Side-chain substitutions in a minibinder designed against SirA

An arginine with a tyrosine and two glutamines nearby marks one end of the binding site on SirA, the sporulation inhibitor of replication protein from Coprobacillaceae. From there the largely helical site runs across hydrophobic residues to a polar edge bearing a glutamate and a lysine. All structures and binding effects described here were predicted by computation, and none was measured in a laboratory.

Target sequence, possibly a single domain of the protein: MKYVIYRYRDELSNLIHKYPCVIDVFRSIKPDNVYHERQLQQIFADNENINNLIYQNLSLRKGYKRSGNKHYFINELTNEKICCIVNHYYITILSKDKYNIFFDILYQISQSYVIMSKQV

Starting binder, 94 residues: NKKLEKSAEKVLIKWLKTMKQENRIIKKGSGVKSKEKAEEVFEKSQQLYKELIKLMDALENGSDSDFDFDDFDDDDIDALEAVVFDDDDDDDDN

Predicted complex (target, then binder):
């Protein structure tokens, strides 16, 4: 599973709380050209400092590794390998499902993270 | 405030329509004329976004709004649902 995650801008919290259906409109915008990326940047925040926040939460955990903007975790009981790639405006998580340590940490950092797409 | 909420919904619908209009322009062409039109629609989209955030903050705090959007009709609410849930709404007539 490839999850693409965005964090909506804080000023949109009231709008999304009152009209949560707008998130489905945002999901229809694919980041496949500069104009669509510009529309997404209007709605979503950048990931400045997110790499450091992930590292701070996981640096002492067994099975965690970091390489630049890429974070890896191996569950030693299941041998499940999870990857989290932090790009400037979005985050990619490669995992079996959304119930994993990287999603837990992202939601601890902000409740404004939303899964925008899911690919096999 | 019912008037303020109705104004926010009207601005929301306009904002979502500008996003759909921009996508339609991009899908049809990539020339200089299409890029210029897309920029105009995006600037309109940014204006509507700022107005919408101001209206949503006013709704949170109960403040009155100075915006004049009273000439929208009730069909705009149904149009919001159509924009949100219609993923194949293609207005092109080929």
């Amino acid at each position: 599973m490839k999850y693409v995650i965005y964090r909506y801008r804080d000023e949109l919290s009231n709008l999304i709380h009152k009209y949560p259906c707008v998130i489905d409109v945002f999901r229809s915008i694919k980041p496949d050209n500069v104009y669509h990326e510009r529309q997404l940047q209007q709605i979503f925040a950048d990931n400045e400092n997110i790499n450091n926040l992930i590292y701070q939460n996981l640096s002492l955990r067994k099975g965690y590794k970091r390489s630049g903007n890429k974070h890896y975790f191996i569950n030693e009981l299941t041998n499940e390998k999870i990857c989290c790639i932090v790009n400037h405006y979005y985050i990619t998580i490669l995992s079996k499902d959304k119930y994993n340590i990287f999603f837990d940490i992202l939601y601890q950092i902000s409740q404004s993270y939303v899964i925008m797409s899911k690919q096999v | 405030n019912k008037k303020l909420e109705k104004s926010a919904e009207k601005v929301l619908i306009k904002w979502l329509k500008t996003m759909k209009q921009e996508n339609r322009i991009i899908k049809k062409g990539s020339g200089v004329k299409s890029k210029e039109k897309a920029e105009e629609v995006f600037e309109k989209s940014q204006q509507l976004y700022k107005e919408l955030i101001k209206l949503m903050d006013a709704l949170e705090n109960g403040s009155d709004s100075d915006f004049d959007f009273d000439d929208f009709d009730d069909d705009d609410i149904d149009a919001l649902e159509a924009v949100v849930f219609d993923d194949d709404d293609d207005d092109d007539d080929n």

The binder met the target mainly through its first two helices. Helix 1 ran from target K18 and Y19 past V22, V25 and F26 to Y35, R38 and Q39, while helix 2 returned from target R38 past Q42 to E11, L15 and N14. Each step made a single substitution in the binder and was compared with the best design so far.

The first step, F42W, replaced a helix 2 phenylalanine that lay against target R38. The modelled interface improved, and the substitution was carried forward. Tryptophan kept the contact with R38 and extended to target Q39 and Q42, although a few neighbouring contacts lapsed. Its broader ring probably covered more of these long polar side chains, whose stems and flat ends offer good surfaces for an aromatic group.

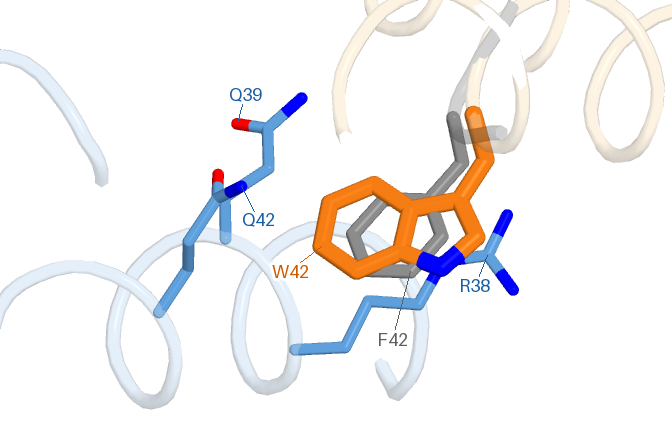
Binder F42W beside target R38, Q39 and Q42, with the old side chain gray, the new one orange and target residues blue. Throughout, dashed lines are the polar contacts of just the one model drawn; the discussion ignores those that don't recur across predictions.

L16F altered a helix 1 leucine that only grazed target V25. This was predicted to be severely damaging. The phenylalanine rested on target V22 instead, and binder Y49 lost its packing against target E11. A rigid ring may have been too bulky here, disturbing the fit well beyond its own position.

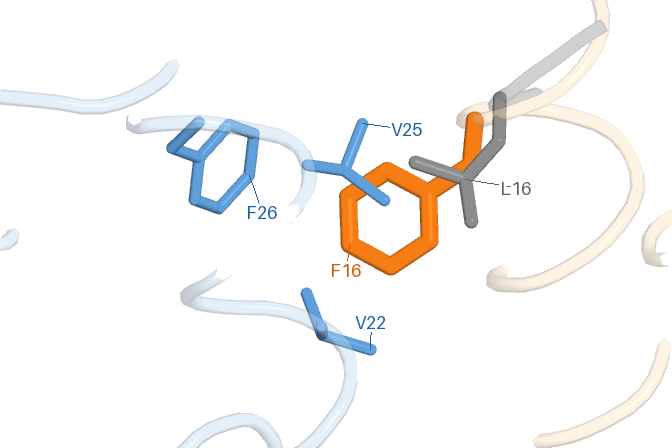
Binder L16F with target V22, V25 and F26.

In L52F, the residue exchanged was a helix 2 leucine in contact with target L15. The modelled interface deteriorated sharply. Phenylalanine still touched L15, but binder Y49 lost its hydrogen bond and packing with target E11, and binder L12 parted from target V22. The larger side chain plausibly wedged the surfaces apart.

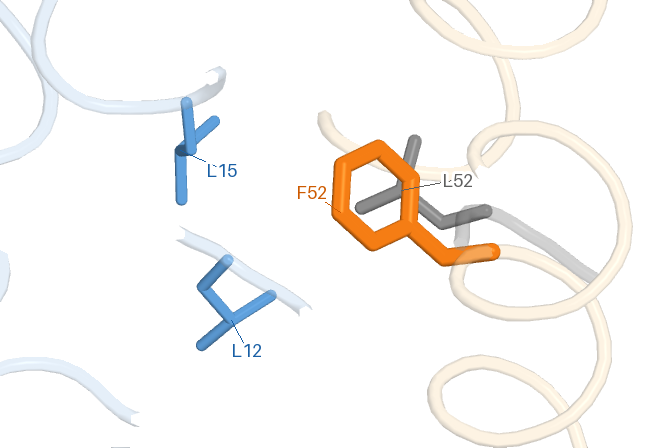
Binder L52F with target L12 and L15.

L59Q, further along helix 2, replaced a leucine resting against target K18. The substitution was predicted to be tolerated, with no clear gain, and was not kept. Glutamine formed a hydrogen bond to K18, suggesting that meeting the lysine's charged tip was worth about as much as covering its hydrocarbon stem.

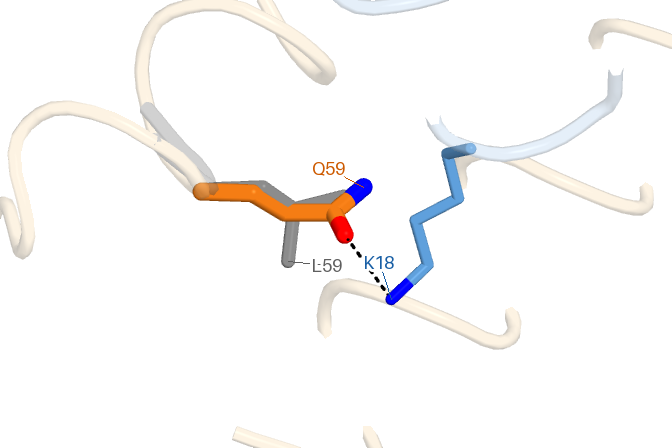
Binder L59Q with target K18.

E9R reversed the charge of a helix 1 glutamate that lay against target Y19 and hydrogen-bonded to it. The modelled interface was about as good as before, and the glutamate stayed. Arginine kept the packing without the hydrogen bond, while binder L80 and V84 gained contacts with target C21 and V25. The bond thus seemed dispensable, at least with these other contacts present.

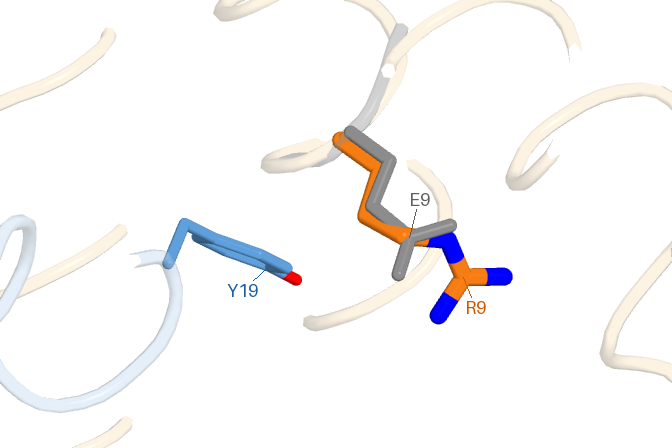
Binder E9R with target Y19.

With L16R, the leucine at the margin of target V25 became a long, charged residue. A large deterioration of the modelled interface followed. Arginine did lie against V25, but binder L12 lost contact with target L15. As with phenylalanine, extra size may have upset the neighbouring packing, and a charge would also be poorly suited to this hydrophobic patch.

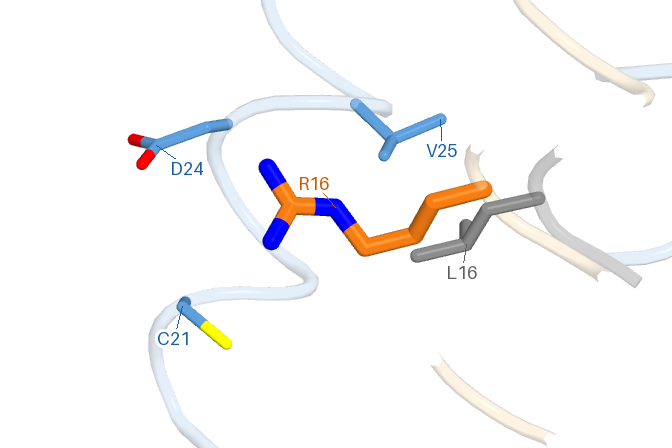
Binder L16R with target C21, D24 and V25.

W42E exchanged the tryptophan spanning target R38, Q39 and Q42 for an acid. It was predicted to be damaging. Glutamate touched only R38 and formed a salt bridge with it, while binder E22 lost its own bridge to that arginine. The new ion pair apparently just displaced an existing one, at the cost of the ring's broad coverage.

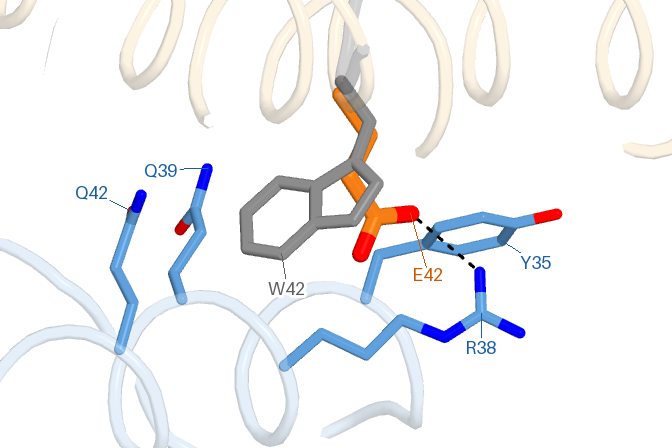
Binder W42E with target Y35, R38, Q39 and Q42.

Y49H concerned a well-connected helix 2 tyrosine, which contacted target E11, L12 and Q42 and hydrogen-bonded to E11 and the backbone of Q42. The modelled interface deteriorated. Histidine packed and hydrogen-bonded with Q42 alone, and several hydrophobic contacts rearranged, with binder L52 leaving target L15. The smaller ring was probably too short to link the target helices carrying E11 and Q42.

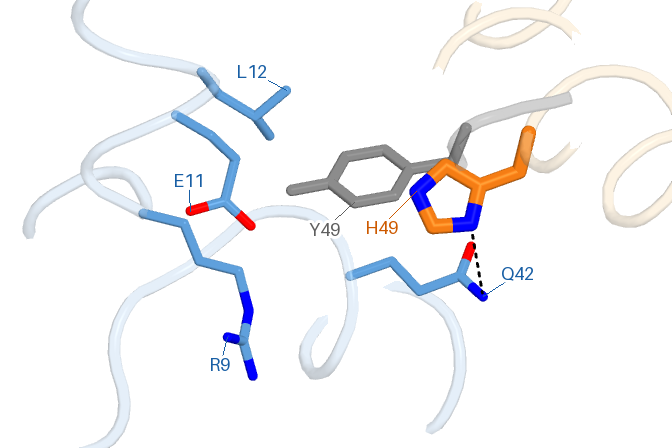
Binder Y49H with target R9, E11, L12 and Q42.

E22K placed a positive charge on helix 1, where glutamate had made a salt bridge with target R38 and a hydrogen bond with target Q39. The prediction was that this would be damaging. Lysine lay against Q39 but made neither bond, and the hydrogen bonds to Q39 from binder N23 and the M19 backbone also disappeared. The glutamate seemed to organise a small polar network that lysine could not sustain.

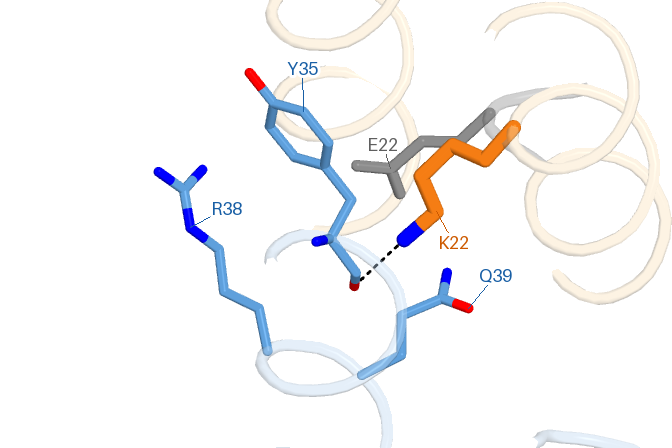
Binder E22K with target Y35, R38 and Q39.

M56L replaced a helix 2 methionine that reached among target N14, L15, K18 and Y19. Here the modelled interface deteriorated greatly. Leucine retained only L15, and binder Y49 lost its hold on target E11. Although both residues are hydrophobic, the shorter, branched leucine probably could not follow the path of the flexible methionine.

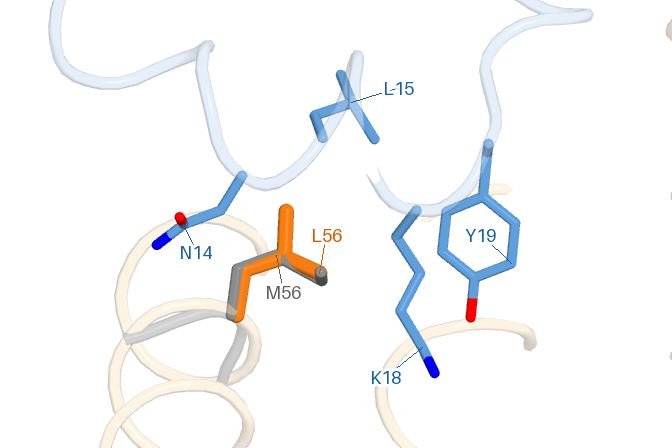
Binder M56L with target N14, L15, K18 and Y19.

Y49A removed the ring that joined target E11 and L12 to Q42. The substitution was predicted to be damaging. Alanine made only a faint contact with Q42, and a new contact between binder I53 and target L12 did not compensate. Together with histidine, this suggested that the position benefited from tyrosine's full reach and its hydroxyl group.

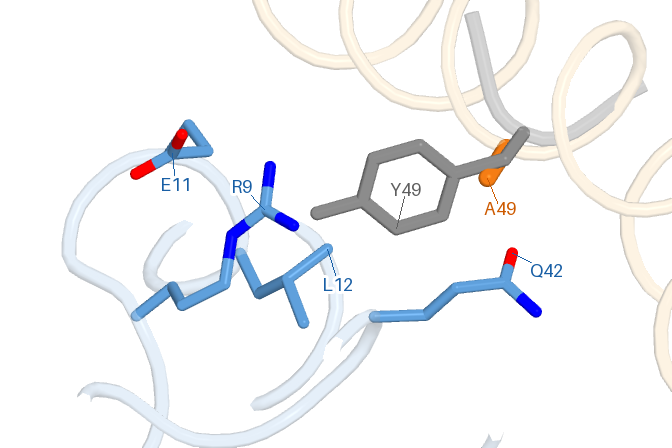
Binder Y49A with target R9, E11, L12 and Q42.

M19L changed a helix 1 methionine that touched target I29 and Q39 and shared a backbone hydrogen bond with Q39. It was predicted to be advantageous, and the design carrying F42W and M19L became the best design so far. Leucine preserved both interactions with Q39 but no longer reached I29. The contacts did not explain the gain, though a less flexible side chain may cost less to hold in place.

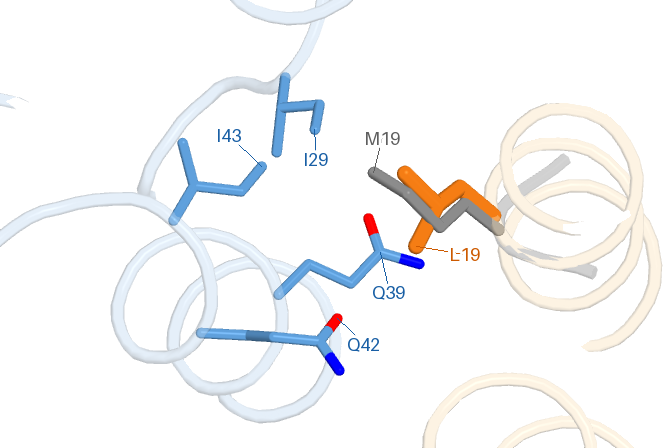
Binder M19L with target I29, Q39, Q42 and I43.

The next step applied M56L to this updated design, in which the methionine still contacted target N14, L15, K18 and Y19. Once again the substitution was predicted to be severely damaging. Leucine merely brushed target E11 and L15, binder Y49 lost its hydrogen bond to E11, and binder L52 left L15. Similar losses in both backgrounds pointed to a need for methionine's shape.

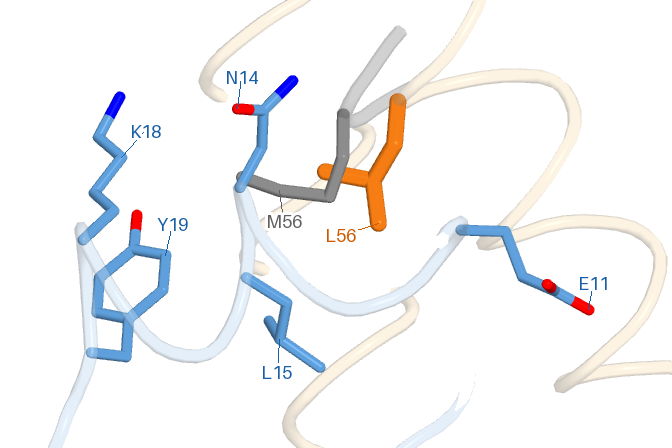
Binder M56L in the updated design, with target E11, N14, L15, K18 and Y19.

I53M replaced a helix 2 isoleucine lying against target E11. The modelled interface deteriorated as a result. Methionine touched target L12 instead, while contacts were lost between binder E9 and target Y19, binder W15 and target I43, and binder W42 and target Q42. Such scattered losses suggested that the longer side chain shifted how the binder sat.

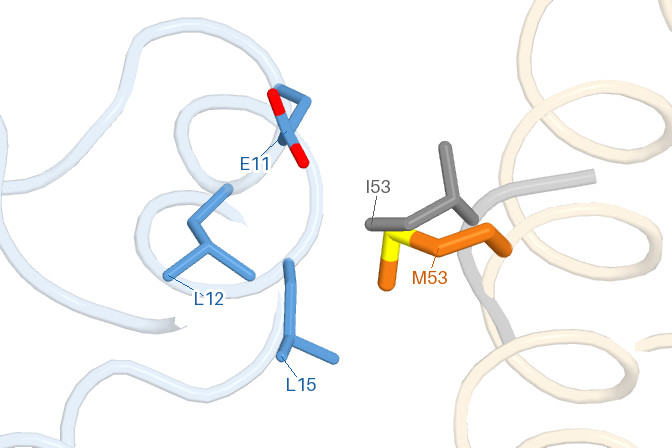
Binder I53M with target E11, L12 and L15.

E9V put a small, branched residue in place of the glutamate that packed and hydrogen-bonded with target Y19. This was predicted to be damaging. Valine still touched Y19, and binder E5 took over hydrogen bonding to it. Since arginine had been tolerated without the bond, its loss from position 9 was an unlikely sole cause; valine's weak preference for helices may have contributed.

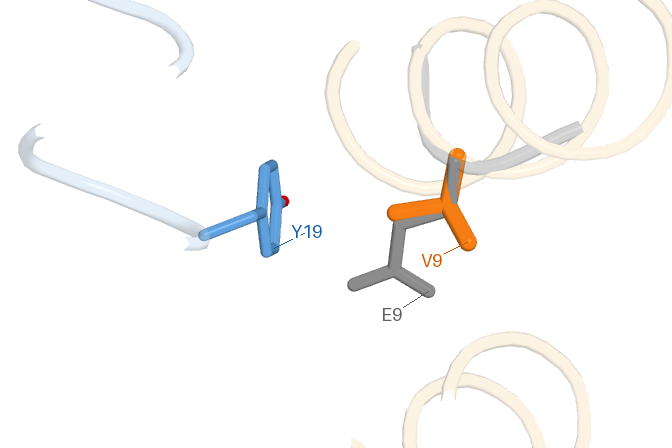
Binder E9V with target Y19.

A38K lengthened a helix 2 alanine that lightly touched target Y35 and R38. The modelled interface deteriorated, even though the new residue made a backbone hydrogen bond with R38 and binder I26 gained contact with target H36. A positive charge so near the arginine may have been unfavourable, but the contacts alone did not account for the result.

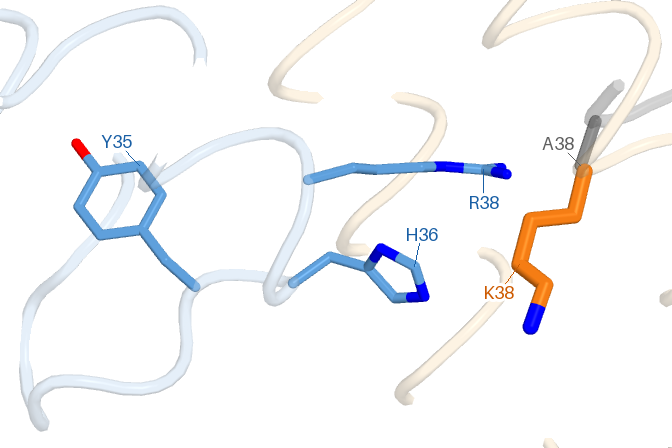
Binder A38K with target Y35, H36 and R38.

E22A truncated the glutamate bonded to target R38 and Q39. The predicted damage was large. Alanine scarcely reached target H36 and Q39, and the hydrogen bonds to Q39 from binder N23 and the L19 backbone were lost. The polar network thus came apart as it had with lysine, which may have fared less badly because it still offered Q39 some packing.

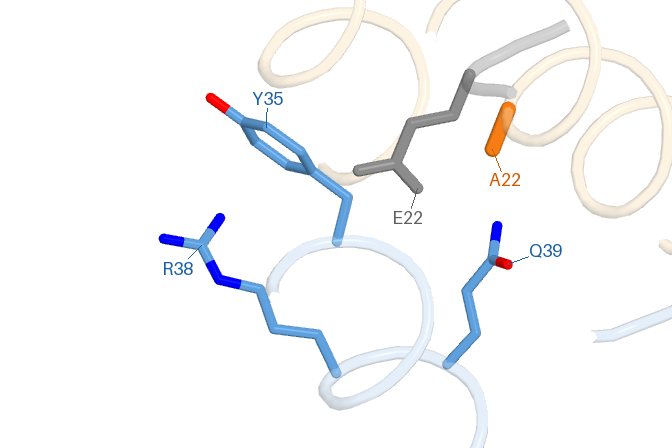
Binder E22A with target Y35, R38 and Q39.

E9Q swapped the glutamate bonded to target Y19 for its neutral amide counterpart. The change was predicted to be damaging. Glutamine kept both the hydrogen bond and the packing, so the contacts gave no explanation. Only the charged residues, glutamate and arginine, had held up at this position, although the reason remained unclear.

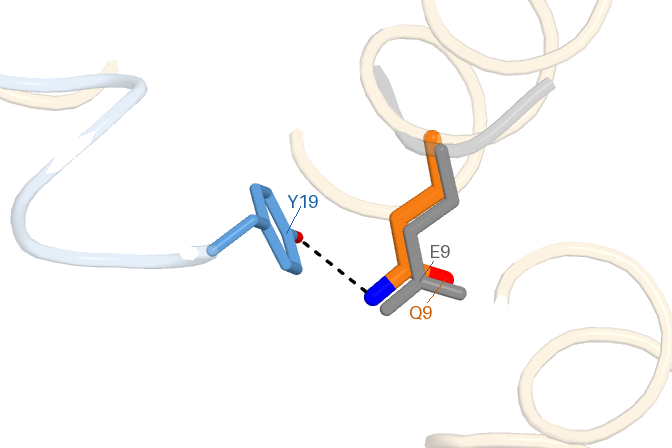
Binder E9Q with target Y19.

I26S replaced a helix 1 isoleucine resting on target Y35. With serine, the modelled interface deteriorated. The small side chain only skimmed target N33, Y35 and H36, and binder N23 lost its hydrogen bond to target Q39. Binder E22 and A38 gained contact with Y35, but apparently could not replace the hydrophobic cover that isoleucine gave the ring.

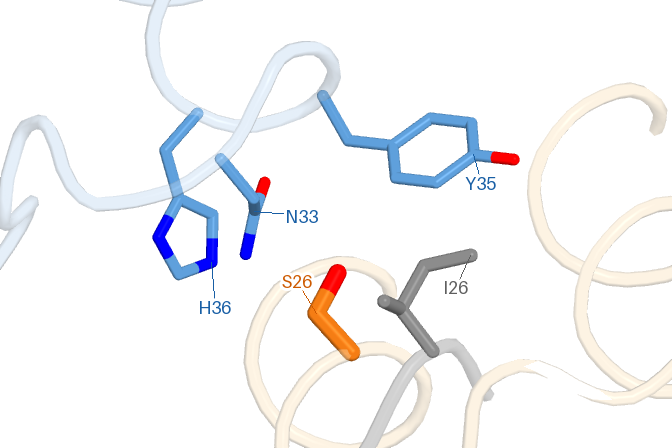
Binder I26S with target N33, Y35 and H36.

The best design overall carried F42W and M19L. It was predicted to be far better than the starting binder, and its interface was modelled with confidence.

Final binder: NKKLEKSAEKVLIKWLKTLKQENRIIKKGSGVKSKEKAEEVWEKSQQLYKELIKLMDALENGSDSDFDFDDFDDDDIDALEAVVFDDDDDDDDN

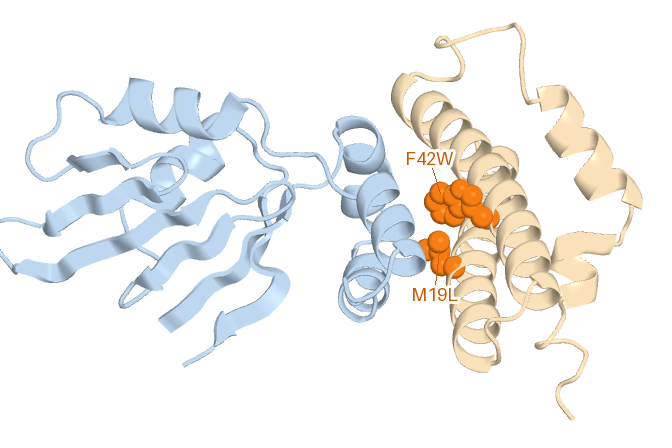
The final complex, with the target pale blue, the binder pale orange and the side chains that differ from the start shown as orange spheres.

Taken together, the predictions favored a broad aromatic residue, tryptophan, at binder position 42 to cover target R38, Q39 and Q42, and a glutamate at 22 to bond with R38 and Q39. Around these they favored leucine at 19, a hydrophobic isoleucine at 26 against target Y35, and alanine over lysine at 38. At the other end, they favored a tyrosine at binder position 49 linking target E11 to Q42, isoleucine at 53, and a flexible methionine at 56 among target N14, L15, K18 and Y19. In between, leucine suited binder positions 16 and 52, while binder L12 and W15 supplied hydrophobic contacts that were never tested by substitution.

There was some latitude at the edge, where binder position 59 accepted glutamine and position 9 accepted arginine, though not valine or glutamine. The changes to avoid, according to the predictions, were extra bulk at 16 or 52, loss of the acid at 22, leucine at 56, and smaller side chains at 26, 42 or 49. A new salt bridge or hydrogen bond did not by itself improve predicted binding, and the results favored side chains that fitted their place while leaving neighbouring contacts largely intact.